The target is transferase hexapeptide (six repeat-containing protein) from Paenibacillus, possibly a single domain of it.

Target sequence: MSESGTFIGNNNTIGHGAILHNCMIGNDNVIGMNAVVLDGTTIENENVIAAGSVITGNSKITNRQLVAGSPGQVKKELSGNSLWWVQESSKQYLKLVERYDNQYKYTSALKS

Starting binder: MVYIDTDEDAPMEIVVREEGEYVLVAVENTSDRPVRVDLQYGDQRETVVLAPGQAFVRPFRRN

Predicted structure:
């Protein structure tokens, strides 16, 4: 399904079990576990898609939004300095690195 | 941008993170079936088959 490919920018965390189908995701987003992002959707920057949300096709999610539900709806603008989604991204990242350390030997680039 | 394509729209866990001169892509197959994952960053490509629950990390050089 080559048409199902997705473009993902920097500093994104796509949670466990999420499904991305033919969408574009900018930078600094968290896509919650088991969320679904459908065809033609663009997600710009610094958004949080709540776990289990279904973002229907051709949605345009701009910046710094909390989106939740099925269908996904903007719930509020994210403001202030919330560290929880950054910390969760870091934990997910470190967890994956540790699991692969012995198999692929990319450790020096990732640990330093 | 990193392009990711899977052969079944499989549920995944993905982290894309810039680290110095590299873009690091970590991918886990969270489905119960083997999944072929195609990654592309610029002219750099990687194809891997992940068993259920298997993950891998691929650093791509920025530029």
């Amino acid at each position: 399904m080559s048409e199902s490919g997705t473009f993902i920018g920097n500093n994104n965390t796509i949670g466990h079990g999420a499904i991305l189908h033919n969408c574009m995701i900018g930078n600094d987003n968290v896509i919650g576990m088991n969320a679904v992002v459908l065809d033609g959707t663009t997600i710009e920057n610094e958004n949080v898609i709540a776990a289990g949300s279904v973002i229907t096709g051709n949605s345009k999610i701009t910046n710094r939004q909390l989106v939740a539900g099925s269908p996904g709806q903007v719930k509020k603008e994210l403001s202030g300095n919330s560290l929880w989604w950054v910390q969760e991204s870091s934990k997910q990242y470190l967890k994956l690195v540790e699991r692969y350390d012995n198999q692929y030997k990319y450790t020096s680039a990732l640990k330093s | 941008m990193v392009y990711i394509d899977t052969d079944e729209d499989a549920p995944m866990e993905i982290v894309v993170r810039e680290e110095g001169e590299y873009v690091l892509v970590a991918v886990e197959n969270t489905s119960d079936r083997p999944v072929r994952v195609d990654l592309q960053y610029g002219d750099q490509r990687e194809t891997v088959v992940l068993a259920p629950g298997q993950a891998f990390v691929r650093p791509f050089r920025r530029n």

Every structure and binding effect here is a computational prediction, not a measurement.

## Variant 1

Problem: What does E28D do to predicted binding?

Solution: It weakens it. In the third strand of the starting binder, our template, E28 forms a salt bridge with target R99. The variant cannot be placed reliably on the target. Aspartate keeps the charge but is one carbon shorter, so reach may matter.

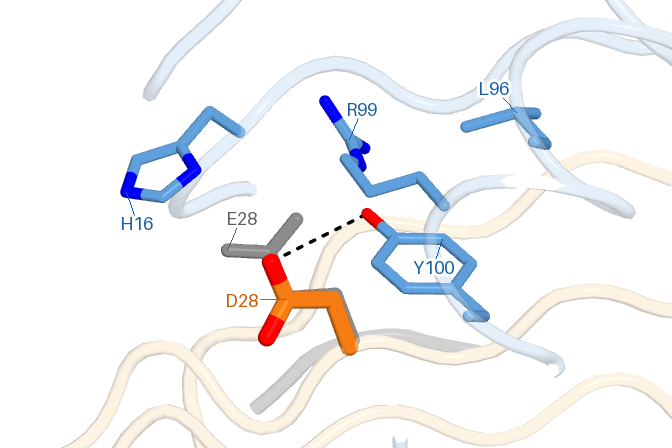
E28D near target L96, R99 and Y100, with the old side chain gray, the new one orange and target residues blue. Throughout, dashed lines are the polar contacts of just the one model drawn; only those that persist from model to model count as bonds in the text.

## Variant 2

Problem: Following I14V and T30H, how does predicted binding compare with the template's?

Solution: It is worse, and the binding mode becomes uncertain. In the template's second strand, I14 rests against target I8 and I14, while loop residue T30 hydrogen-bonds to the backbone of target G17. Valine could loosen the packing or histidine disturb the loop; we cannot separate them.

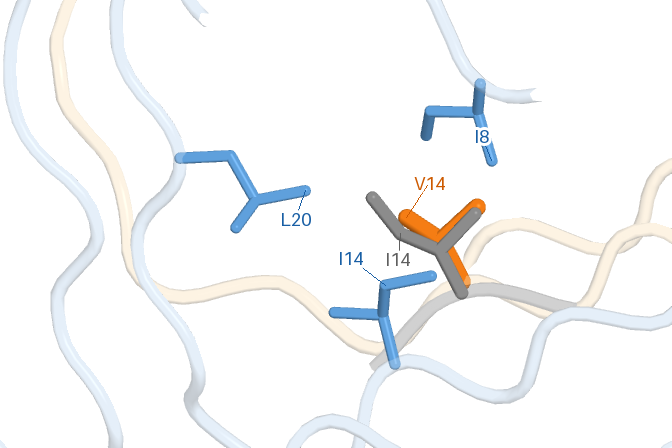
I14V beside target I8, I14 and L20.

## Variant 3

Problem: True or false: T6M is predicted to outperform the template.

Solution: False, the two are expected to tie. In the binder's first strand, T6 has no lasting target contact, and methionine only grazes target L20. Elsewhere, binder A55 and F56 lose their backbone hydrogen bonds to target Y100, at no evident cost. The template stays.

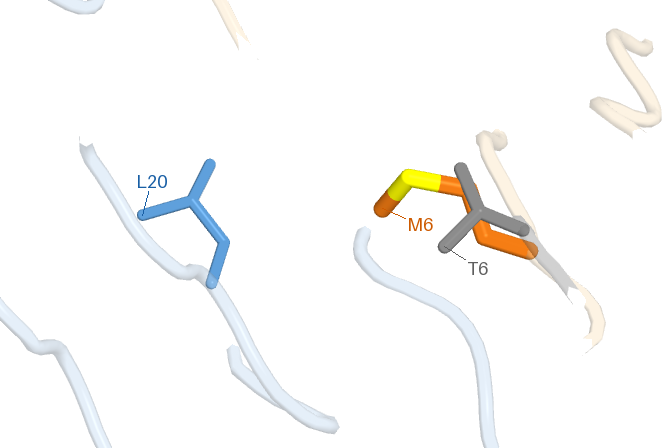
T6M near target L20.

## Variant 4

Problem: After A55P, is the binder predicted to bind more or less avidly?

Solution: More avidly, it seems. In the binder's sixth strand, A55 touches target Y100 and hydrogen-bonds to it through the backbone. Proline gives up that bond but lies against both R99 and Y100, while binder V15 gains contact with target Q92 and L96. The rigid ring may fit this helix surface more snugly. This becomes the template.

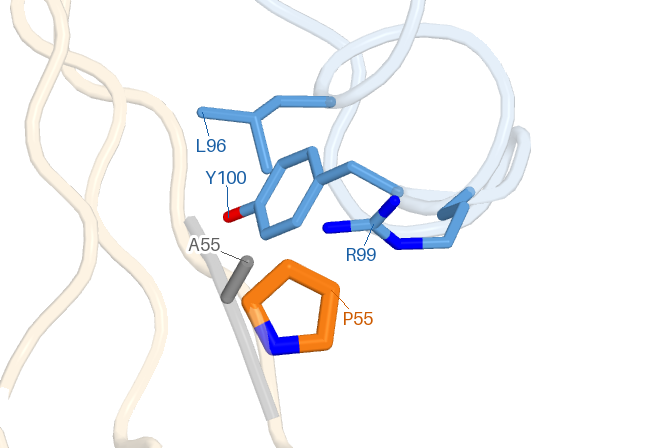
A55P beside target L96, R99 and Y100.

## Variant 5

Problem: What do D5T and E19Q together do to predicted binding?

Solution: They weaken it greatly, leaving no dependable model of the complex. In the binder's first strand, D5 hydrogen-bonds to target S4 and touches G5, whereas E19, in the second, has no regular partner. That makes D5T the likelier cause, though the pair cannot prove it.

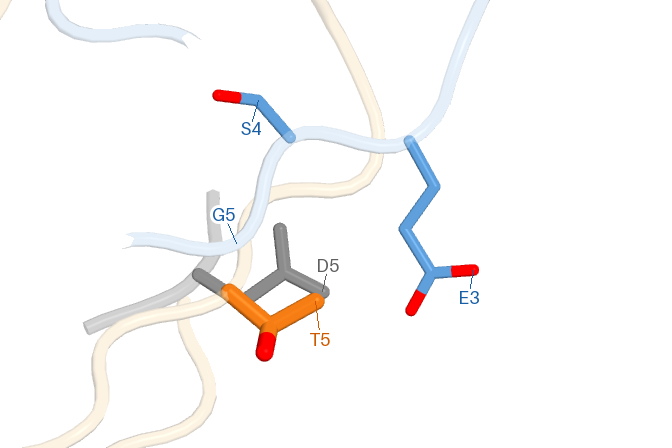
D5T near target E3, S4 and G5.

## Variant 6

Problem: Following R61E, how does predicted binding compare with the template's?

Solution: It is comparable. R61, in the binder's sixth strand, merely brushes target S112, and glutamate finds no stable partner. This peripheral position seems indifferent to charge reversal, and the template keeps arginine.

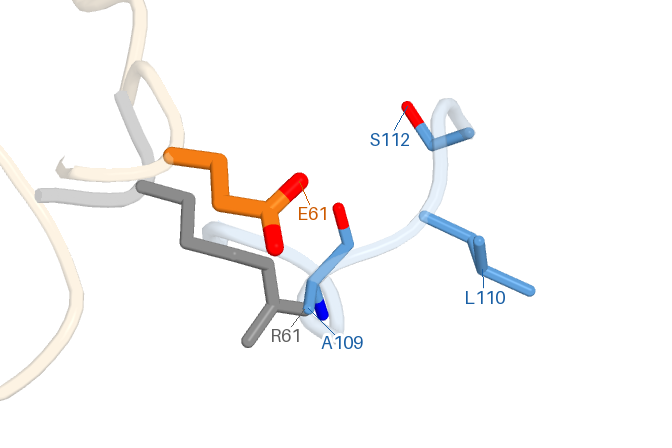
R61E near target A109, L110 and S112.

## Variant 7

Problem: True or false: D9F is predicted to outperform the template.

Solution: True, it is expected to bind better. Binder loop residue D9 hydrogen-bonds to target H21. Phenylalanine forfeits that bond but lies against both H21 and I19, and covering this partly nonpolar patch plausibly repays the loss. Binder E18 also gains a backbone hydrogen bond to target N10. D9F joins A55P in the template.

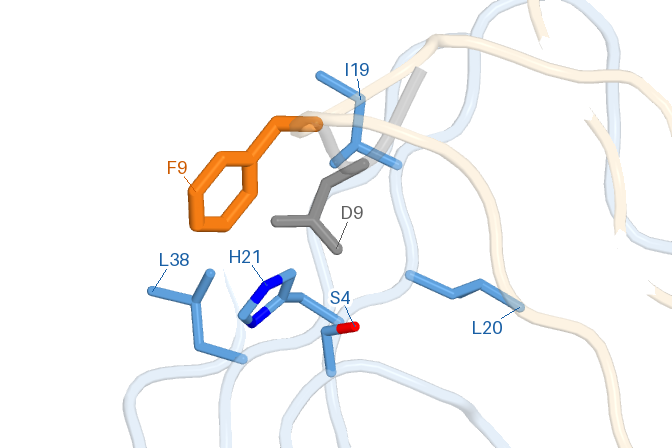
D9F among target I19, L20, H21 and L38.

## Variant 8

Problem: After R17L, is the binder predicted to bind more or less avidly?

Solution: Less avidly, it appears. R17, in the binder's second strand, lightly touches target N10, N11, S90 and K91. Leucine settles against target S90 and L94, but the bond from binder E18 to target N10 disappears. A long, polar side chain may better suit these largely polar surroundings.

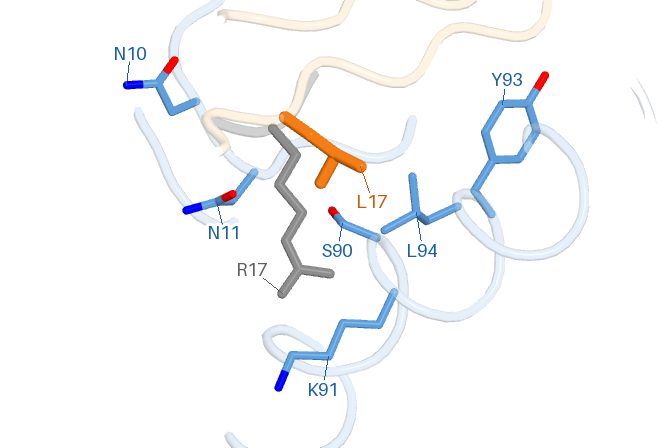
R17L near target N10, N11, S90, K91 and L94.

## Variant 9

Problem: What does P11K do to predicted binding?

Solution: It weakens it sharply. Both residues touch target G17, but binder V15 loses target T13 and binder E18 loses its bond to target N10. These changes hardly explain so large a drop. Perhaps proline's rigidity sets up the binder loop leading into the second strand.

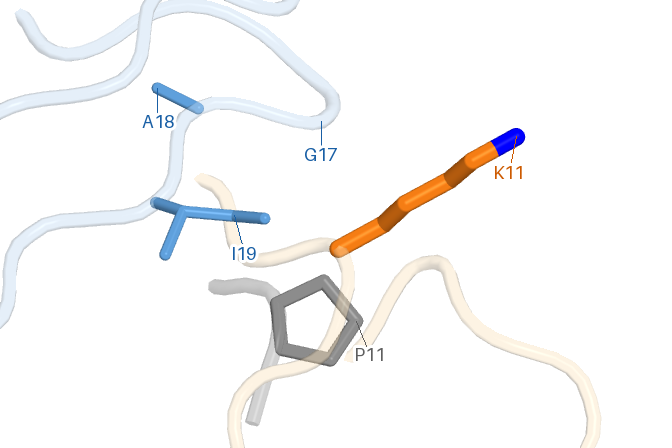
P11K beside target G17, A18 and I19.

## Variant 10

Problem: Following D5H and R17M, how does predicted binding compare with the template's?

Solution: It is far worse, with no trustworthy placement on the target. The binder gives up both the aspartate bonded to target S4 and the arginine near target S90. Each position has already figured in a setback, so either substitution could be responsible.

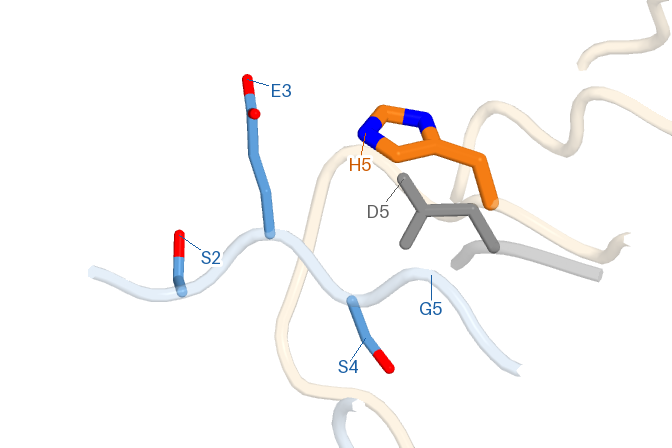
D5H near target S2, E3, S4 and G5.

## Variant 11

Problem: True or false: T30D with F56Y is predicted to outperform the template.

Solution: False, a tie is expected. Like threonine, binder D30 hydrogen-bonds to the backbone of target G17, and it adds a bond to target H16. In the sixth strand, binder F56 leans on target Y104, a contact tyrosine does not maintain. The effects may cancel, or both may be small. Neither substitution is kept.

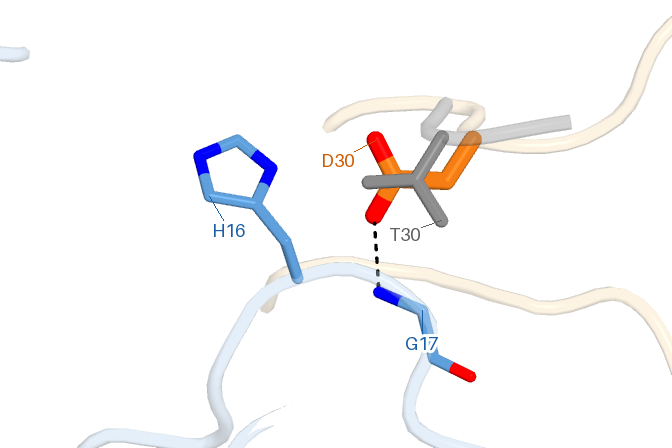
T30D beside target H16 and G17.

## Variant 12

Problem: After P11E, is the binder predicted to bind more or less avidly?

Solution: Much less avidly, it seems. The template's proline sits against target G17, while the glutamate variant has no well-defined bound position. Since both charges fare badly here, losing the ring probably matters more than which charge replaces it.

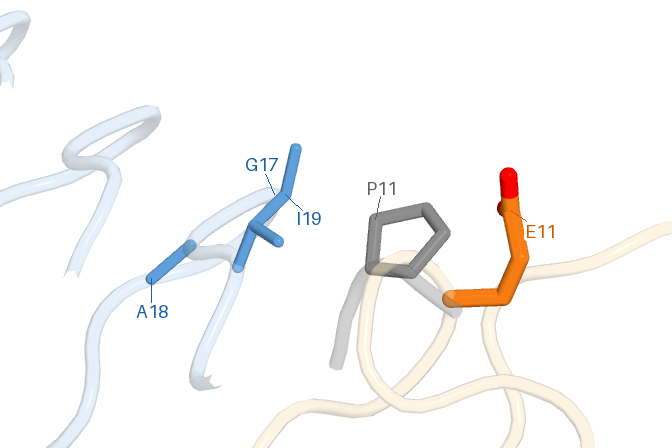
P11E near target G17, A18 and I19.

## Variant 13

Problem: What does D5P do to predicted binding?

Solution: It weakens it severely, and the complex cannot be modelled with confidence. Every replacement of binder D5 so far removes the carboxylate near target S4, suggesting that their hydrogen bond helps anchor the first strand. Proline may also distort that strand, so even this lone substitution does not settle the cause.

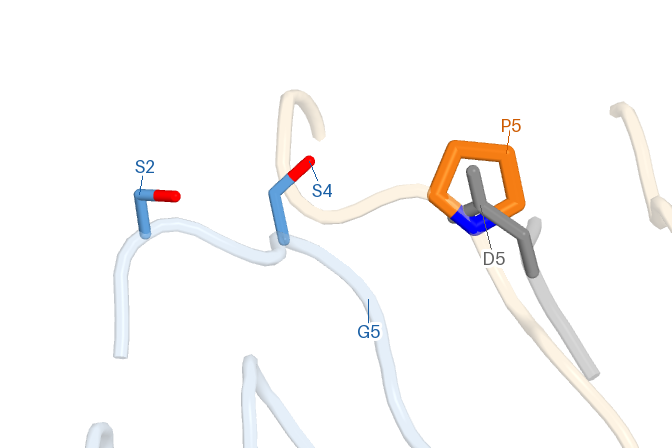
D5P near target S2, S4 and G5.

## Variant 14

Problem: Following T30Y and F56W, how does predicted binding compare with the template's?

Solution: It is worse. Binder Y30 hydrogen-bonds to target H16 but lacks threonine's bond to the G17 backbone. Binder W56 scarcely reaches target Y104, where phenylalanine made firm contact, and binder V57 loses target V97. Either larger ring could be a poor fit.

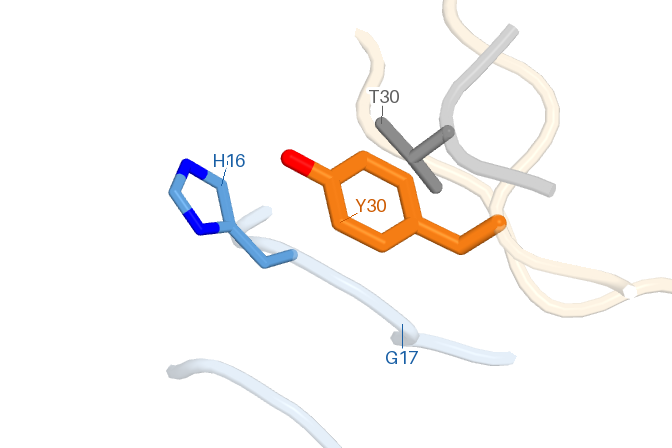
T30Y beside target H16 and G17.

## Variant 15

Problem: True or false: T30D alone is predicted to outperform the template.

Solution: False, they are expected to tie. Aspartate again keeps the bond to target G17 and adds one to H16, while contacts elsewhere with target N10 and V97 lapse. The extra bond brings no net gain, and the earlier tie suggests F56Y is also roughly neutral. The template keeps T30.

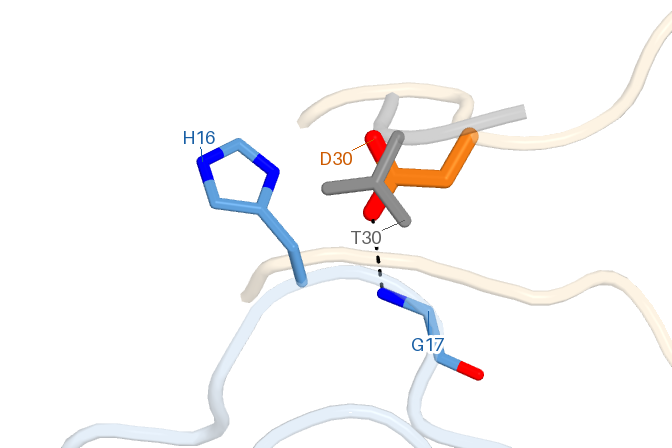
T30D on its own, next to target H16 and G17.

## Variant 16

Problem: After E19K and L24V, is the binder predicted to bind more or less avidly?

Solution: More avidly, it seems. Binder E19 has no steady partner, whereas lysine lies against target Y93, perhaps because its long, positively charged side chain suits an aromatic ring. In the binder's third strand, L24 touches target Y93 and Y106; the smaller valine keeps only Y93. Neither substitution can be credited alone, and both enter the template.

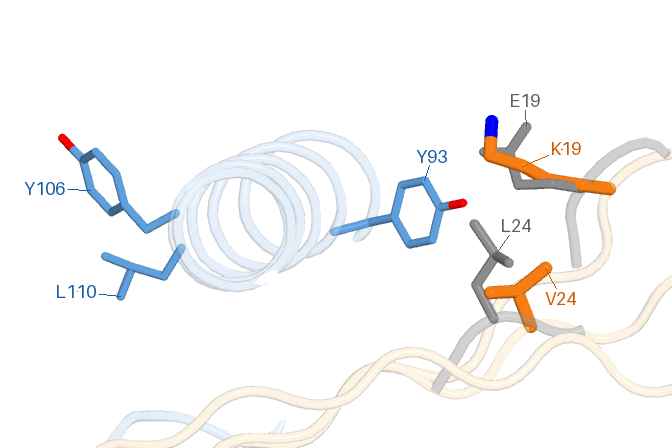
E19K and L24V near target Y93, Y106 and L110.

## What the target wants

The best design carries D9F, E19K, L24V and A55P. Its interface is modelled with confidence, and it is predicted to bind far better than the starting binder.

Final binder: MVYIDTDEFAPMEIVVREKGEYVVVAVENTSDRPVRVDLQYGDQRETVVLAPGQPFVRPFRRN

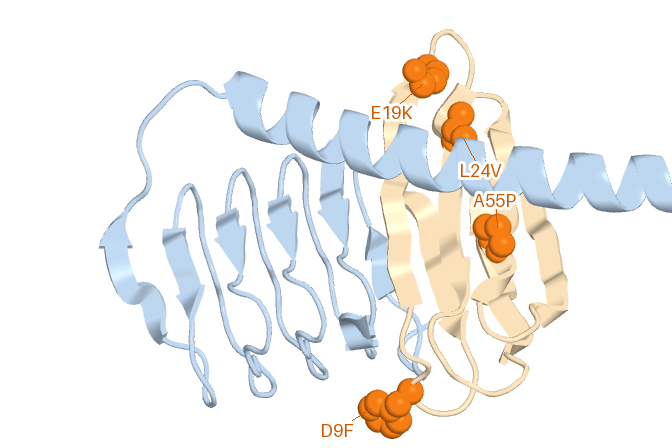
The final complex, with the target pale blue, the binder pale orange and side chains that differ from the start as orange spheres.

The predictions favor backbone pairing with the target's strands. Binder V2 and I4 pair with target I8 and T6, and binder M12, I14 and V16 pair along the stretch from target N11 to A18. Around this pairing, they favor binder aspartate at 5 for target S4, phenylalanine at 9 for target I19 and H21, and proline at 11. Position 30 accepts threonine or aspartate, both small enough to bond to the backbone of target G17.

Along the target's helix, they favor binder glutamate at 28 for target R99, proline at 55 against target R99 and Y100, and lysine at 19 with valine at 24 around target Y93. Binder R17 is worth keeping, and in the final model it hydrogen-bonds to target S89.

They argue against replacing binder D5 or P11, shortening E28, or putting leucine at 17. The pairs I14V with T30H and T30Y with F56W are also best avoided, while the changes tried at the peripheral binder positions 6 and 61 offer no predicted gain.